Q: Which surface of the target, an actinomycete PhnB protein, does this antibody Fv cover?

Target: MAADTVSPHYRSGTPLIAVHDAPAALDFYQAAFGAQPLARLDAPDGRVMHAAILIYGSPVVVADEMPEVGLHSPHHYGGTAFSIILACEDADAAHARAVAAGALSLAPVQEDFSGSRHGLVQCPFGHRWLTTSRTEALSFDQINDRFQAWLAAGEPIELSQDGG

Starting design: VH: EVQLQQSGTVLARPGASVKMSCKASGYNVKKHAIHWVKQRPGQGLEWIGTILFDGDFESYNQKFKGKAKLTAVTSASTAYMEVSSLTNEDSAVYYCTRDSDDGAYGFAYWGQGTSVTVSS VL: DVLMTQTPLSLPVSLGDQASISCRSSQSLVRAGGITLLEWYLQKPGQSPKLLIYKVSNRLSGVPDRFSGSGSGTDFTLKISRVEAEDLGVYYCFQFSKGYTFGGGTKLEIK

The predicted pose of the binder on its target:
């Protein structure tokens, strides 16, 4: 009999993100994204070593900084090299909720050639979250055709993914 | 053309409640939260709380939890605040406000204020 | 909680004077990612507050260039290079880097 080798709290590509104040970040993600706690491990020194949460059906792990093993947060680096895409039913509602909870809107929700609406927020802990929802059920070939038509029309390319 | 129109002056007795309104127009109310701010006569400004239309989101300054209750009705484009168990310290002008169009800055649009006077 | 302290409480001026208003926070207002969410408002008598400056130093469209904001971390300043009658009123600093906090206000008035 095969053993179950995948933790029920993970998916294959589960992000672990570090923050400079994990308890405050967990409260923020609950308020902003309706995050549901799955599991949490606290160190005796008060740090959150591992907090698995569910955001829009996908797991994210949040941890305090662990400088002793080189785990630093956007506070330490002055930013991040990545954004997390949150596929959701209503990108406008998700974006507005995140901003109301204390995120900064970096790009307002807009529709583009992909038949999707998406916007970008930066949370108070420096992580970037792109909310996206489909307005049309397009295949990749259809999206590519629209993209090529957009380029041929001489319109400026506006990528909703900012630094990604 | 974004406008926040607030309800009129209220005279109230101690211990009562008052419910005031903020009618939003000129934009899609689902895209922006409404914030509430208190100003006592001759004093500064104090944030009370924030609410979304159709929202499963409302947030309060700790000082106002249990004192203020925020609600919103999307079909009427109107946010409401109820202040309960009124005392003289609740006598103030109450503002509703909204963030900028691009979300880049704080309280860009303000209502005209609702004056509440609590007298014994 | 982040406390915001404004000085002076009252600033009497003559028209044409330069005015300088200080705002200090009890904690750094720099968010992770390097952004500082500090703003300045003017409230004229009988009116709602109006936003002047956002993100420390950016003037809102339509705000005269005699207004300038500066500062970093915990110390911020609003300057008016030549005060005009329309500039009189109460100035508030405001932060939303960590929660929402107004300063106590500075009344700009004629001597």
């Amino acid at each position: 009999m095969a053993a179950d080798t995948v933790s029920p709290h993970y998916r294959s590509g589960t992000p672990l993100i570090a923050v400079h104040d994990a308890p405050a970040a967990l409260d923020f993600y609950q308020a902003a994204f309706g995050a549901q706690p799955l599991a949490r491990l606290d160190a005796p020194d008060g740090r959150v070593m591992h907090a698995a949460i569910l955001i829009y059906g996908s797991p994210v792990v949040v941890a305090d900084e662990m400088p002793e093993v080189g785990l630093h947060s956007p506070h330490h680096y002055g930013g991040t090299a990545f954004s997390i895409i949150l596929a959701c039913e209503d990108a406008d509602a998700a974006h507005a909720r995140a901003v109301a909870a204390g995120a900064l809107s970096l790009a307002p929700v807009q529709e583009d050639f992909s038949g999707s609406r998406h916007g970008l927020v930066q949370c108070p802990f420096g992580h970037r979250w792109l909310t996206t929802s489909r307005t049309e059920a397009l295949s990749f070939d259809q999206i590519n055709d629209r993209f090529q038509a957009w380029l041929a029309a001489g319109e400026p390319i506006e990528l909703s993914q900012d630094g990604g | 053309e974004v406008q926040l129109q607030q309800s009129g002056t209220v005279l109230a007795r101690p211990g009562a409640s008052v419910k005031m309104s903020c009618k939003a127009s000129g934009y899609n109310v689902k895209k922006h939260a409404i914030h509430w701010v208190k100003q006592r006569p001759g004093q500064g400004l104090e944030w009370i709380g924030t609410i979304l239309f159709d929202g499963d989101f409302e947030s309060y300054n700790q000082k106002f939890k249990g004192k203020a209750k925020l609600t919103a009705v999307t079909s009427a484009s109107t946010a409401y605040m109820e202040v309960s168990s009124l005392t003289n310290e609740d006598s103030a002008v109450y503002y509703c406000t909204r963030d900028s169009d691009d979300g880049a800055y704080g309280f860009a649009y303000w209502g005209q204020g609702t004056s509440v006077t609590v007298s014994s | 909680d982040v406390l915001m302290t404004q000085t002076p409480l009252s600033l009497p001026v003559s028209l044409g004077d330069q005015a300088s208003i200080s705002c200090r926070s009890s904690q750094s207002l720099v968010r992770a990612g390097g952004i500082t969410l500090l703003e300045w408002y003017l409230q004229k008598p009988g009116q709602s507050p109006k936003l002047l400056i956002y993100k420390v130093s950016n003037r809102l469209s339509g705000v005269p260039d005699r207004f300038s904001g500066s500062g970093s971390g915990t110390d911020f300043t609003l300057k008016i290079s030549r005060v005009e009658a329309e500039d009189l009123g109460v100035y508030y600093c405001f932060q939303f880097s960590k929660g929402y906090t107004f300063g106590g206000g500075t009344k700009l008035e004629i001597k």

A: VH lies against the helix carrying Ala96, Arg97 and Ala100. VL covers neighboring Gly102 and Leu104, along with His75, Pro124 and Phe125. Numbering is sequential along each chain. All structures and binding outcomes here are computed, not measured.

Q: With the starting design as the reference, the first round is VH Leu52→Trp. This CDR-H2 leucine rests on the target's Ala96, Arg97 and Ala100. What happens?

A: Computed binding goes down sharply. No reliable pose emerges, so the cause is an inference: the indole may be too bulky to lie against the helix.

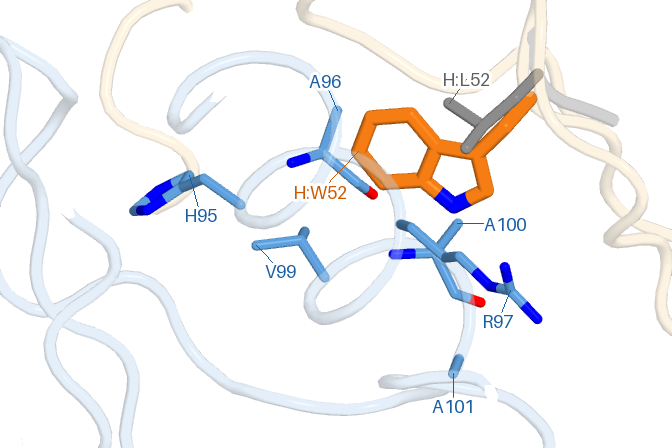
VH Leu52→Trp overlaid on the earlier pose near Ala96, Arg97 and Ala100, with the old side chain gray, the new one orange and target residues blue. These views use one predicted model apiece and draw its polar contacts as dashes; the text goes by what most predictions agree on, which may be fewer bonds.

Q: What about VL Ile35→Leu, in CDR-L1, where isoleucine touches the target's Leu104?

A: Computed binding is essentially unchanged, so the reference keeps isoleucine. Leucine meets Leu104 too, and this hydrophobic contact seems to accept either branching pattern.

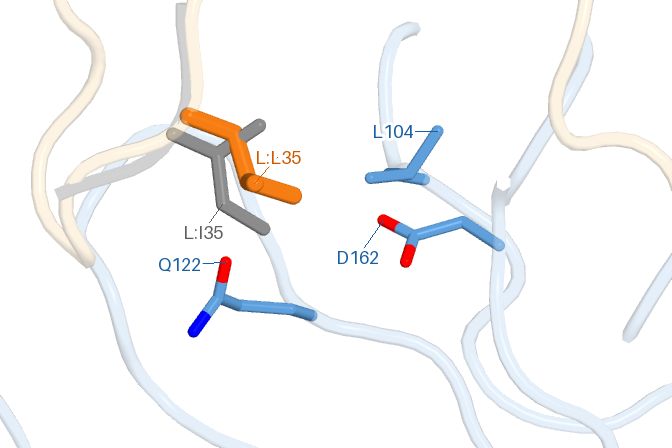
VL Ile35→Leu with target Leu104 and Gln122.

Q: In the same loop, VL Ala32 sits against the target's His75 and Phe125. How does Ala32→Leu fare?

A: The substitution is computed to be unfavorable. Leucine contacts the target's Pro74, Gly78 and Gly126 instead, suggesting that it cannot fit where the methyl group sat.

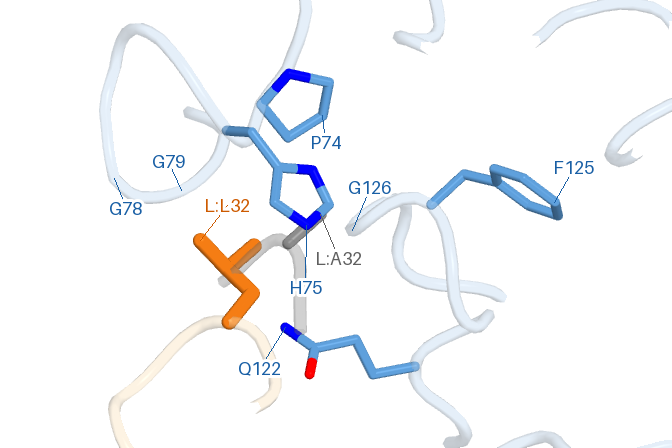
VL Ala32→Leu among target Pro74, His75, Gly78, Phe125 and Gly126.

Q: VL Arg31 hydrogen-bonds to the backbone of target Gly102 and leans on Pro124. What does Arg31→Leu do?

A: It is predicted to destabilize the complex severely, and the binder's placement becomes uncertain. Leucine's side chain cannot donate a hydrogen bond, so an anchor is probably lost.

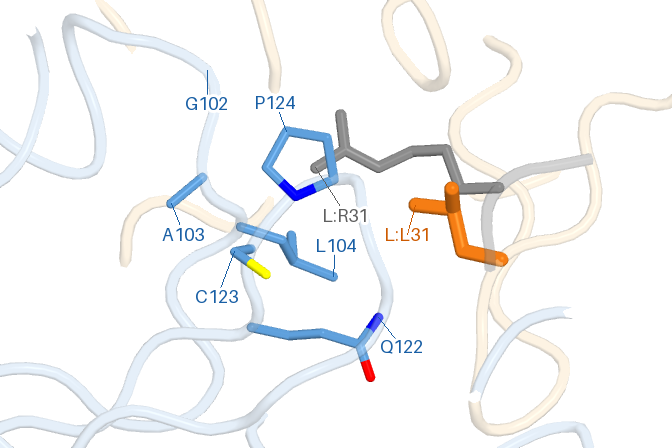
VL Arg31→Leu near target Gly102 and Pro124.

Q: And VH Thr50→Val, at a CDR-H2 threonine that only grazes the target's Ala100?

A: The predicted effect is positive, and this becomes the reference. Valine also just brushes Ala100, so contacts don't explain the gain. Replacing a hydroxyl with a methyl may suit the nonpolar surroundings.

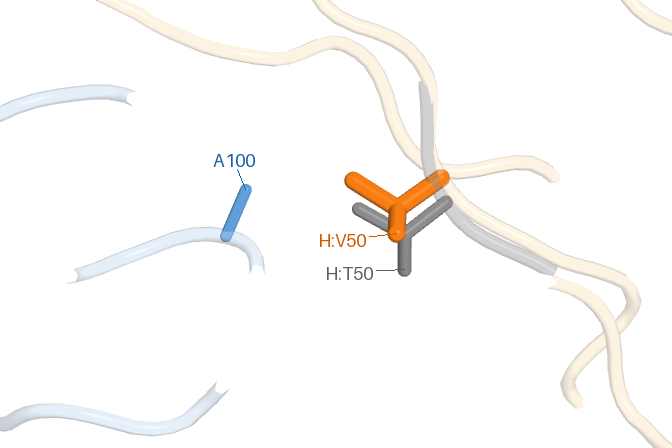
VH Thr50→Val beside target Ala100.

Q: VH Phe57, also in CDR-H2, lies over the target's Ala31, Ala100 and Ala101. What comes of Phe57→Leu?

A: The modelled interaction gets much weaker, with no dependable pose. Alanines offer an exposed nonpolar surface, which a broad ring probably covers better than leucine can.

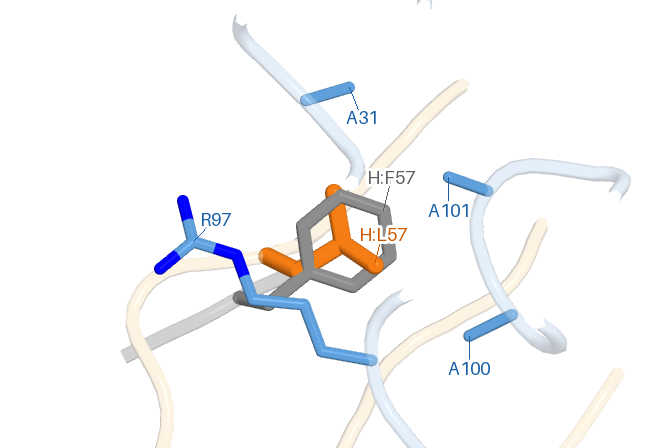
VH Phe57→Leu with target Ala31, Arg97, Ala100 and Ala101.

Q: How about VL Leu37→Phe, where the CDR-L1 leucine presses against the target's Leu104?

A: This is computed to be strongly unfavorable, and the binder cannot be placed with confidence. Both residues are hydrophobic, so the ring's size or shape is the likely problem.

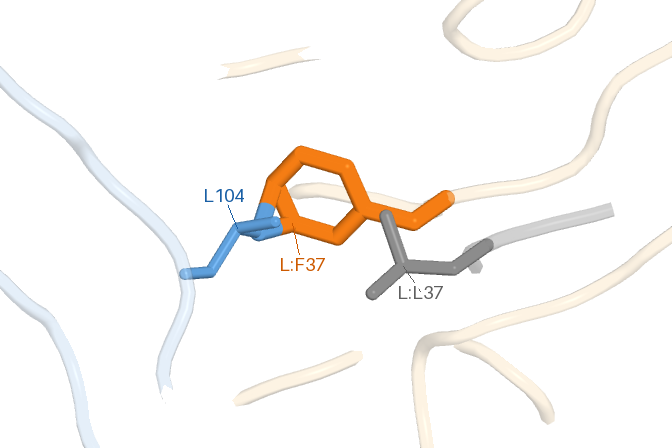
VL Leu37→Phe beside target Leu104.

Q: What does VL Ala32→Gly do, removing the methyl that touches the target's His75 and Phe125?

A: Computed binding goes up, and glycine joins VH Val50 in the reference. Gly32 forms backbone-to-backbone hydrogen bonds with the target's His75 and Pro124. Having no side chain probably lets the loop approach or bend enough to make them.

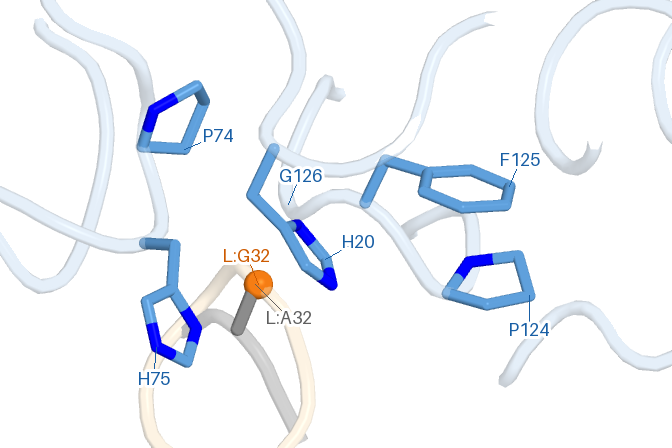
VL Ala32→Gly near target His75, Pro124 and Phe125.

Q: In this reference, VH Phe57 contacts the target's Ala31, Arg97, Ala100 and Ala101. What is the effect of Phe57→His?

A: The predicted effect is strongly negative, and no trustworthy pose remains. Histidine is aromatic but smaller and more polar. Together with the leucine result, this suggests the patch needs a ring both large and hydrophobic.

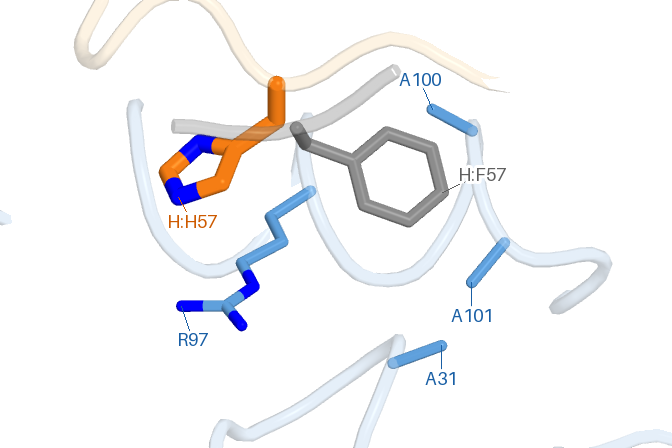
VH Phe57→His with target Ala31, Arg97, Ala100 and Ala101.

Q: VL Ser97, in CDR-L3, has no consistent contact with the target. What follows from Ser97→Asp?

A: The modelled interaction weakens greatly. Aspartate only skims the target's Pro124, while VL Gly32 loses its hydrogen bonds to His75 and Pro124. The carboxylate may disturb neighboring CDR-L1, showing how a substitution can act indirectly.

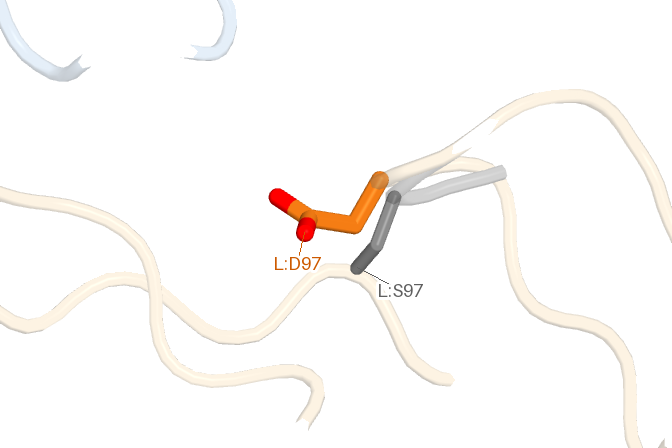
VL Ser97→Asp, with no target residue close enough to be drawn.

Q: VH Leu52 now rests on the target's Ala96 and Arg97. How does Leu52→Gly turn out?

A: Computed binding falls steeply, leaving the pose unresolved. Removing the side chain presumably leaves a gap over the helix and gives up nonpolar contact.

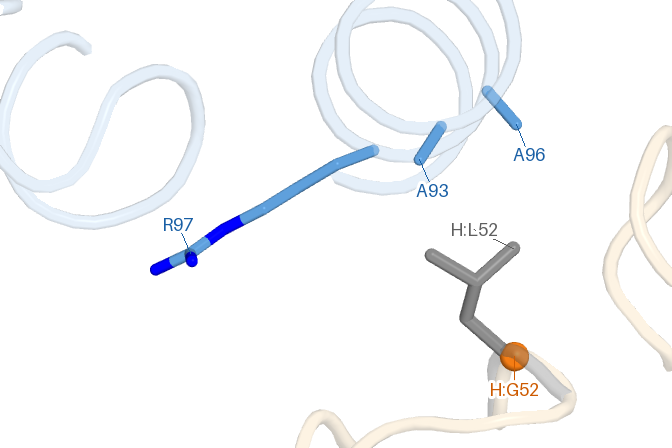
VH Leu52→Gly overlaid on the earlier pose, near target Ala93, Ala96 and Arg97.

Q: And VH Leu52→Phe, against the same Ala96 and Arg97?

A: A large destabilization of the complex is predicted, again without a reliable pose. With tryptophan, glycine and phenylalanine all unfavorable, the site appears to need a medium-sized aliphatic side chain.

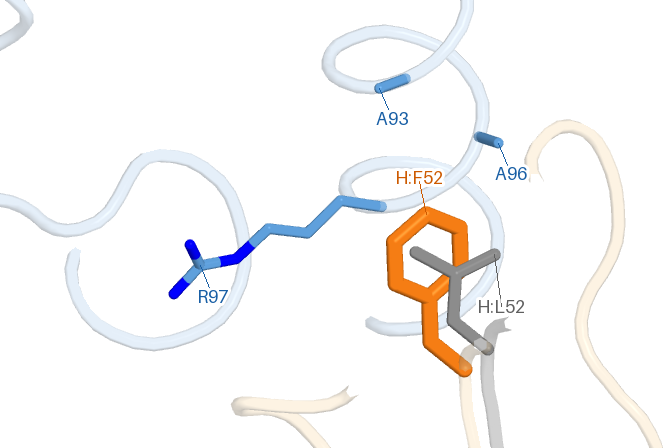
VH Leu52→Phe near target Ala93, Ala96 and Arg97.

Q: What happens with VL Gly32→Tyr, where glycine's backbone bonds to the target's His75 and Pro124?

A: It is computed to be very unfavorable. Tyrosine touches the target's Pro74, His75, Gln122 and Gly126 and hydrogen-bonds to the backbone of Gly78 and Gly79, while VH Lys31 gains contact with target Asp92. But glycine's backbone bonds are gone. As with leucine, bulk probably displaces the loop, and the added contacts don't compensate.

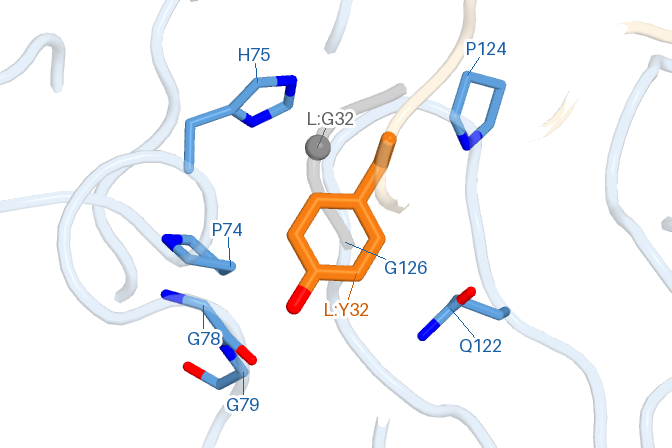
VL Gly32→Tyr among target Pro74, His75, Gly78, Gly79 and Pro124.

Q: VL Tyr100, in CDR-L3, makes only glancing contact with the target's Val99, Ala100 and Gly102. What about Tyr100→Arg?

A: The modelled interaction gets stronger, and the substitution enters the reference. Arginine hydrogen-bonds to the backbone of target Val99 and Ala100. Carbonyls at a helix's C-terminal end often lack partners, which likely suits a long, positively charged donor.

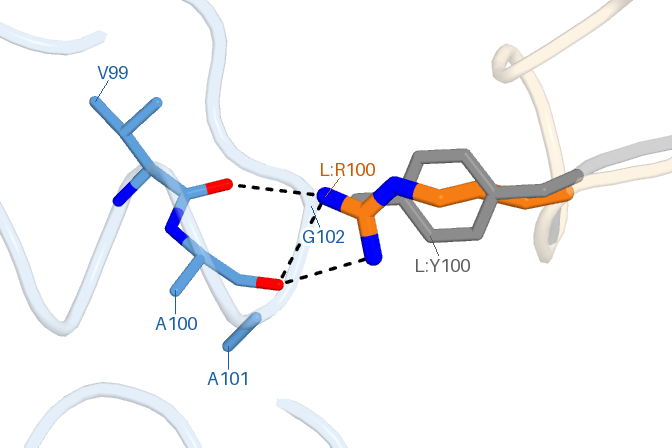
VL Tyr100→Arg with target Val99, Ala100 and Gly102.

Q: VL Ser97 now lightly brushes the target's Pro124. What does Ser97→Lys give?

A: Computed binding goes down, though less drastically than with aspartate. Lysine likewise only brushes Pro124, so contacts offer no explanation. Since either charge is unfavorable, a small neutral residue may fit best.

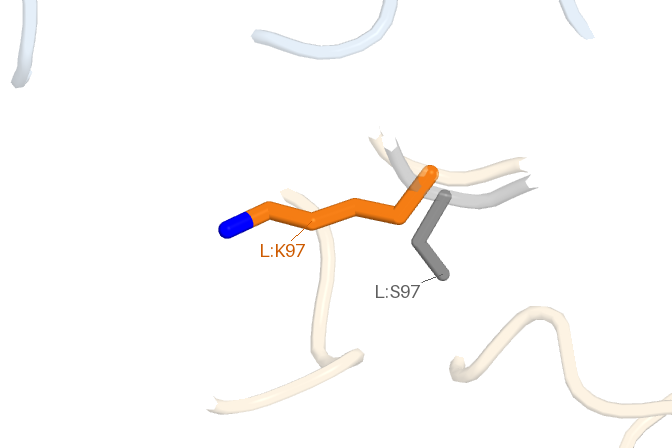
VL Ser97→Lys, with no target residue near enough to be shown.

Q: Which design is best overall?

A: The one carrying VH Thr50→Val, VL Ala32→Gly and VL Tyr100→Arg. Its predicted binding is far stronger than the starting design's, and its interface is modelled with confidence.

Final design: VH: EVQLQQSGTVLARPGASVKMSCKASGYNVKKHAIHWVKQRPGQGLEWIGVILFDGDFESYNQKFKGKAKLTAVTSASTAYMEVSSLTNEDSAVYYCTRDSDDGAYGFAYWGQGTSVTVSS VL: DVLMTQTPLSLPVSLGDQASISCRSSQSLVRGGGITLLEWYLQKPGQSPKLLIYKVSNRLSGVPDRFSGSGSGTDFTLKISRVEAEDLGVYYCFQFSKGRTFGGGTKLEIK

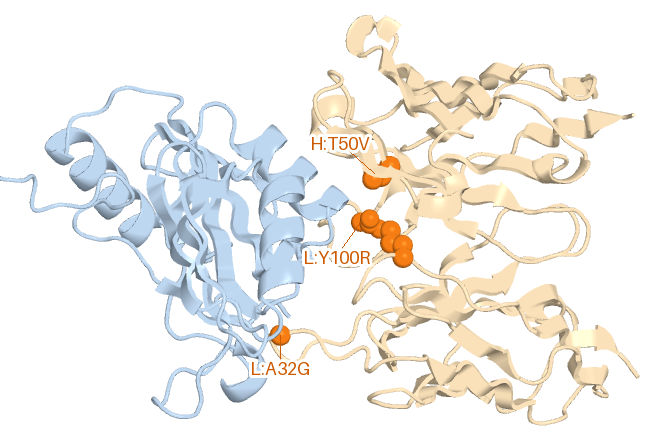
The final complex, with the target pale blue, the binder pale orange and side chains that differ from the start as orange spheres.

Q: What does this target want from a binder?

A: The predictions favor closely fitted nonpolar side chains over its alanine-rich helix: valine at VH 50, leucine at VH 52 and phenylalanine at VH 57. Target Leu104 suits aliphatic partners, with isoleucine or leucine at VL 35 and leucine at VL 37.

They also favor hydrogen bonds to the target's backbone: VL Arg31 to Gly102, VL Arg100 to Val99 and Ala100, and VL Gly32 to His75 and Pro124. VH Asp102 also makes a backbone hydrogen bond with target Ser105, though its contribution is untested.

The predictions argue against bulk at VL 32, rings at VH 52 or VL 37, glycine at VH 52, smaller residues at VH 57, losing the donor at VL 31, and charge at VL 97.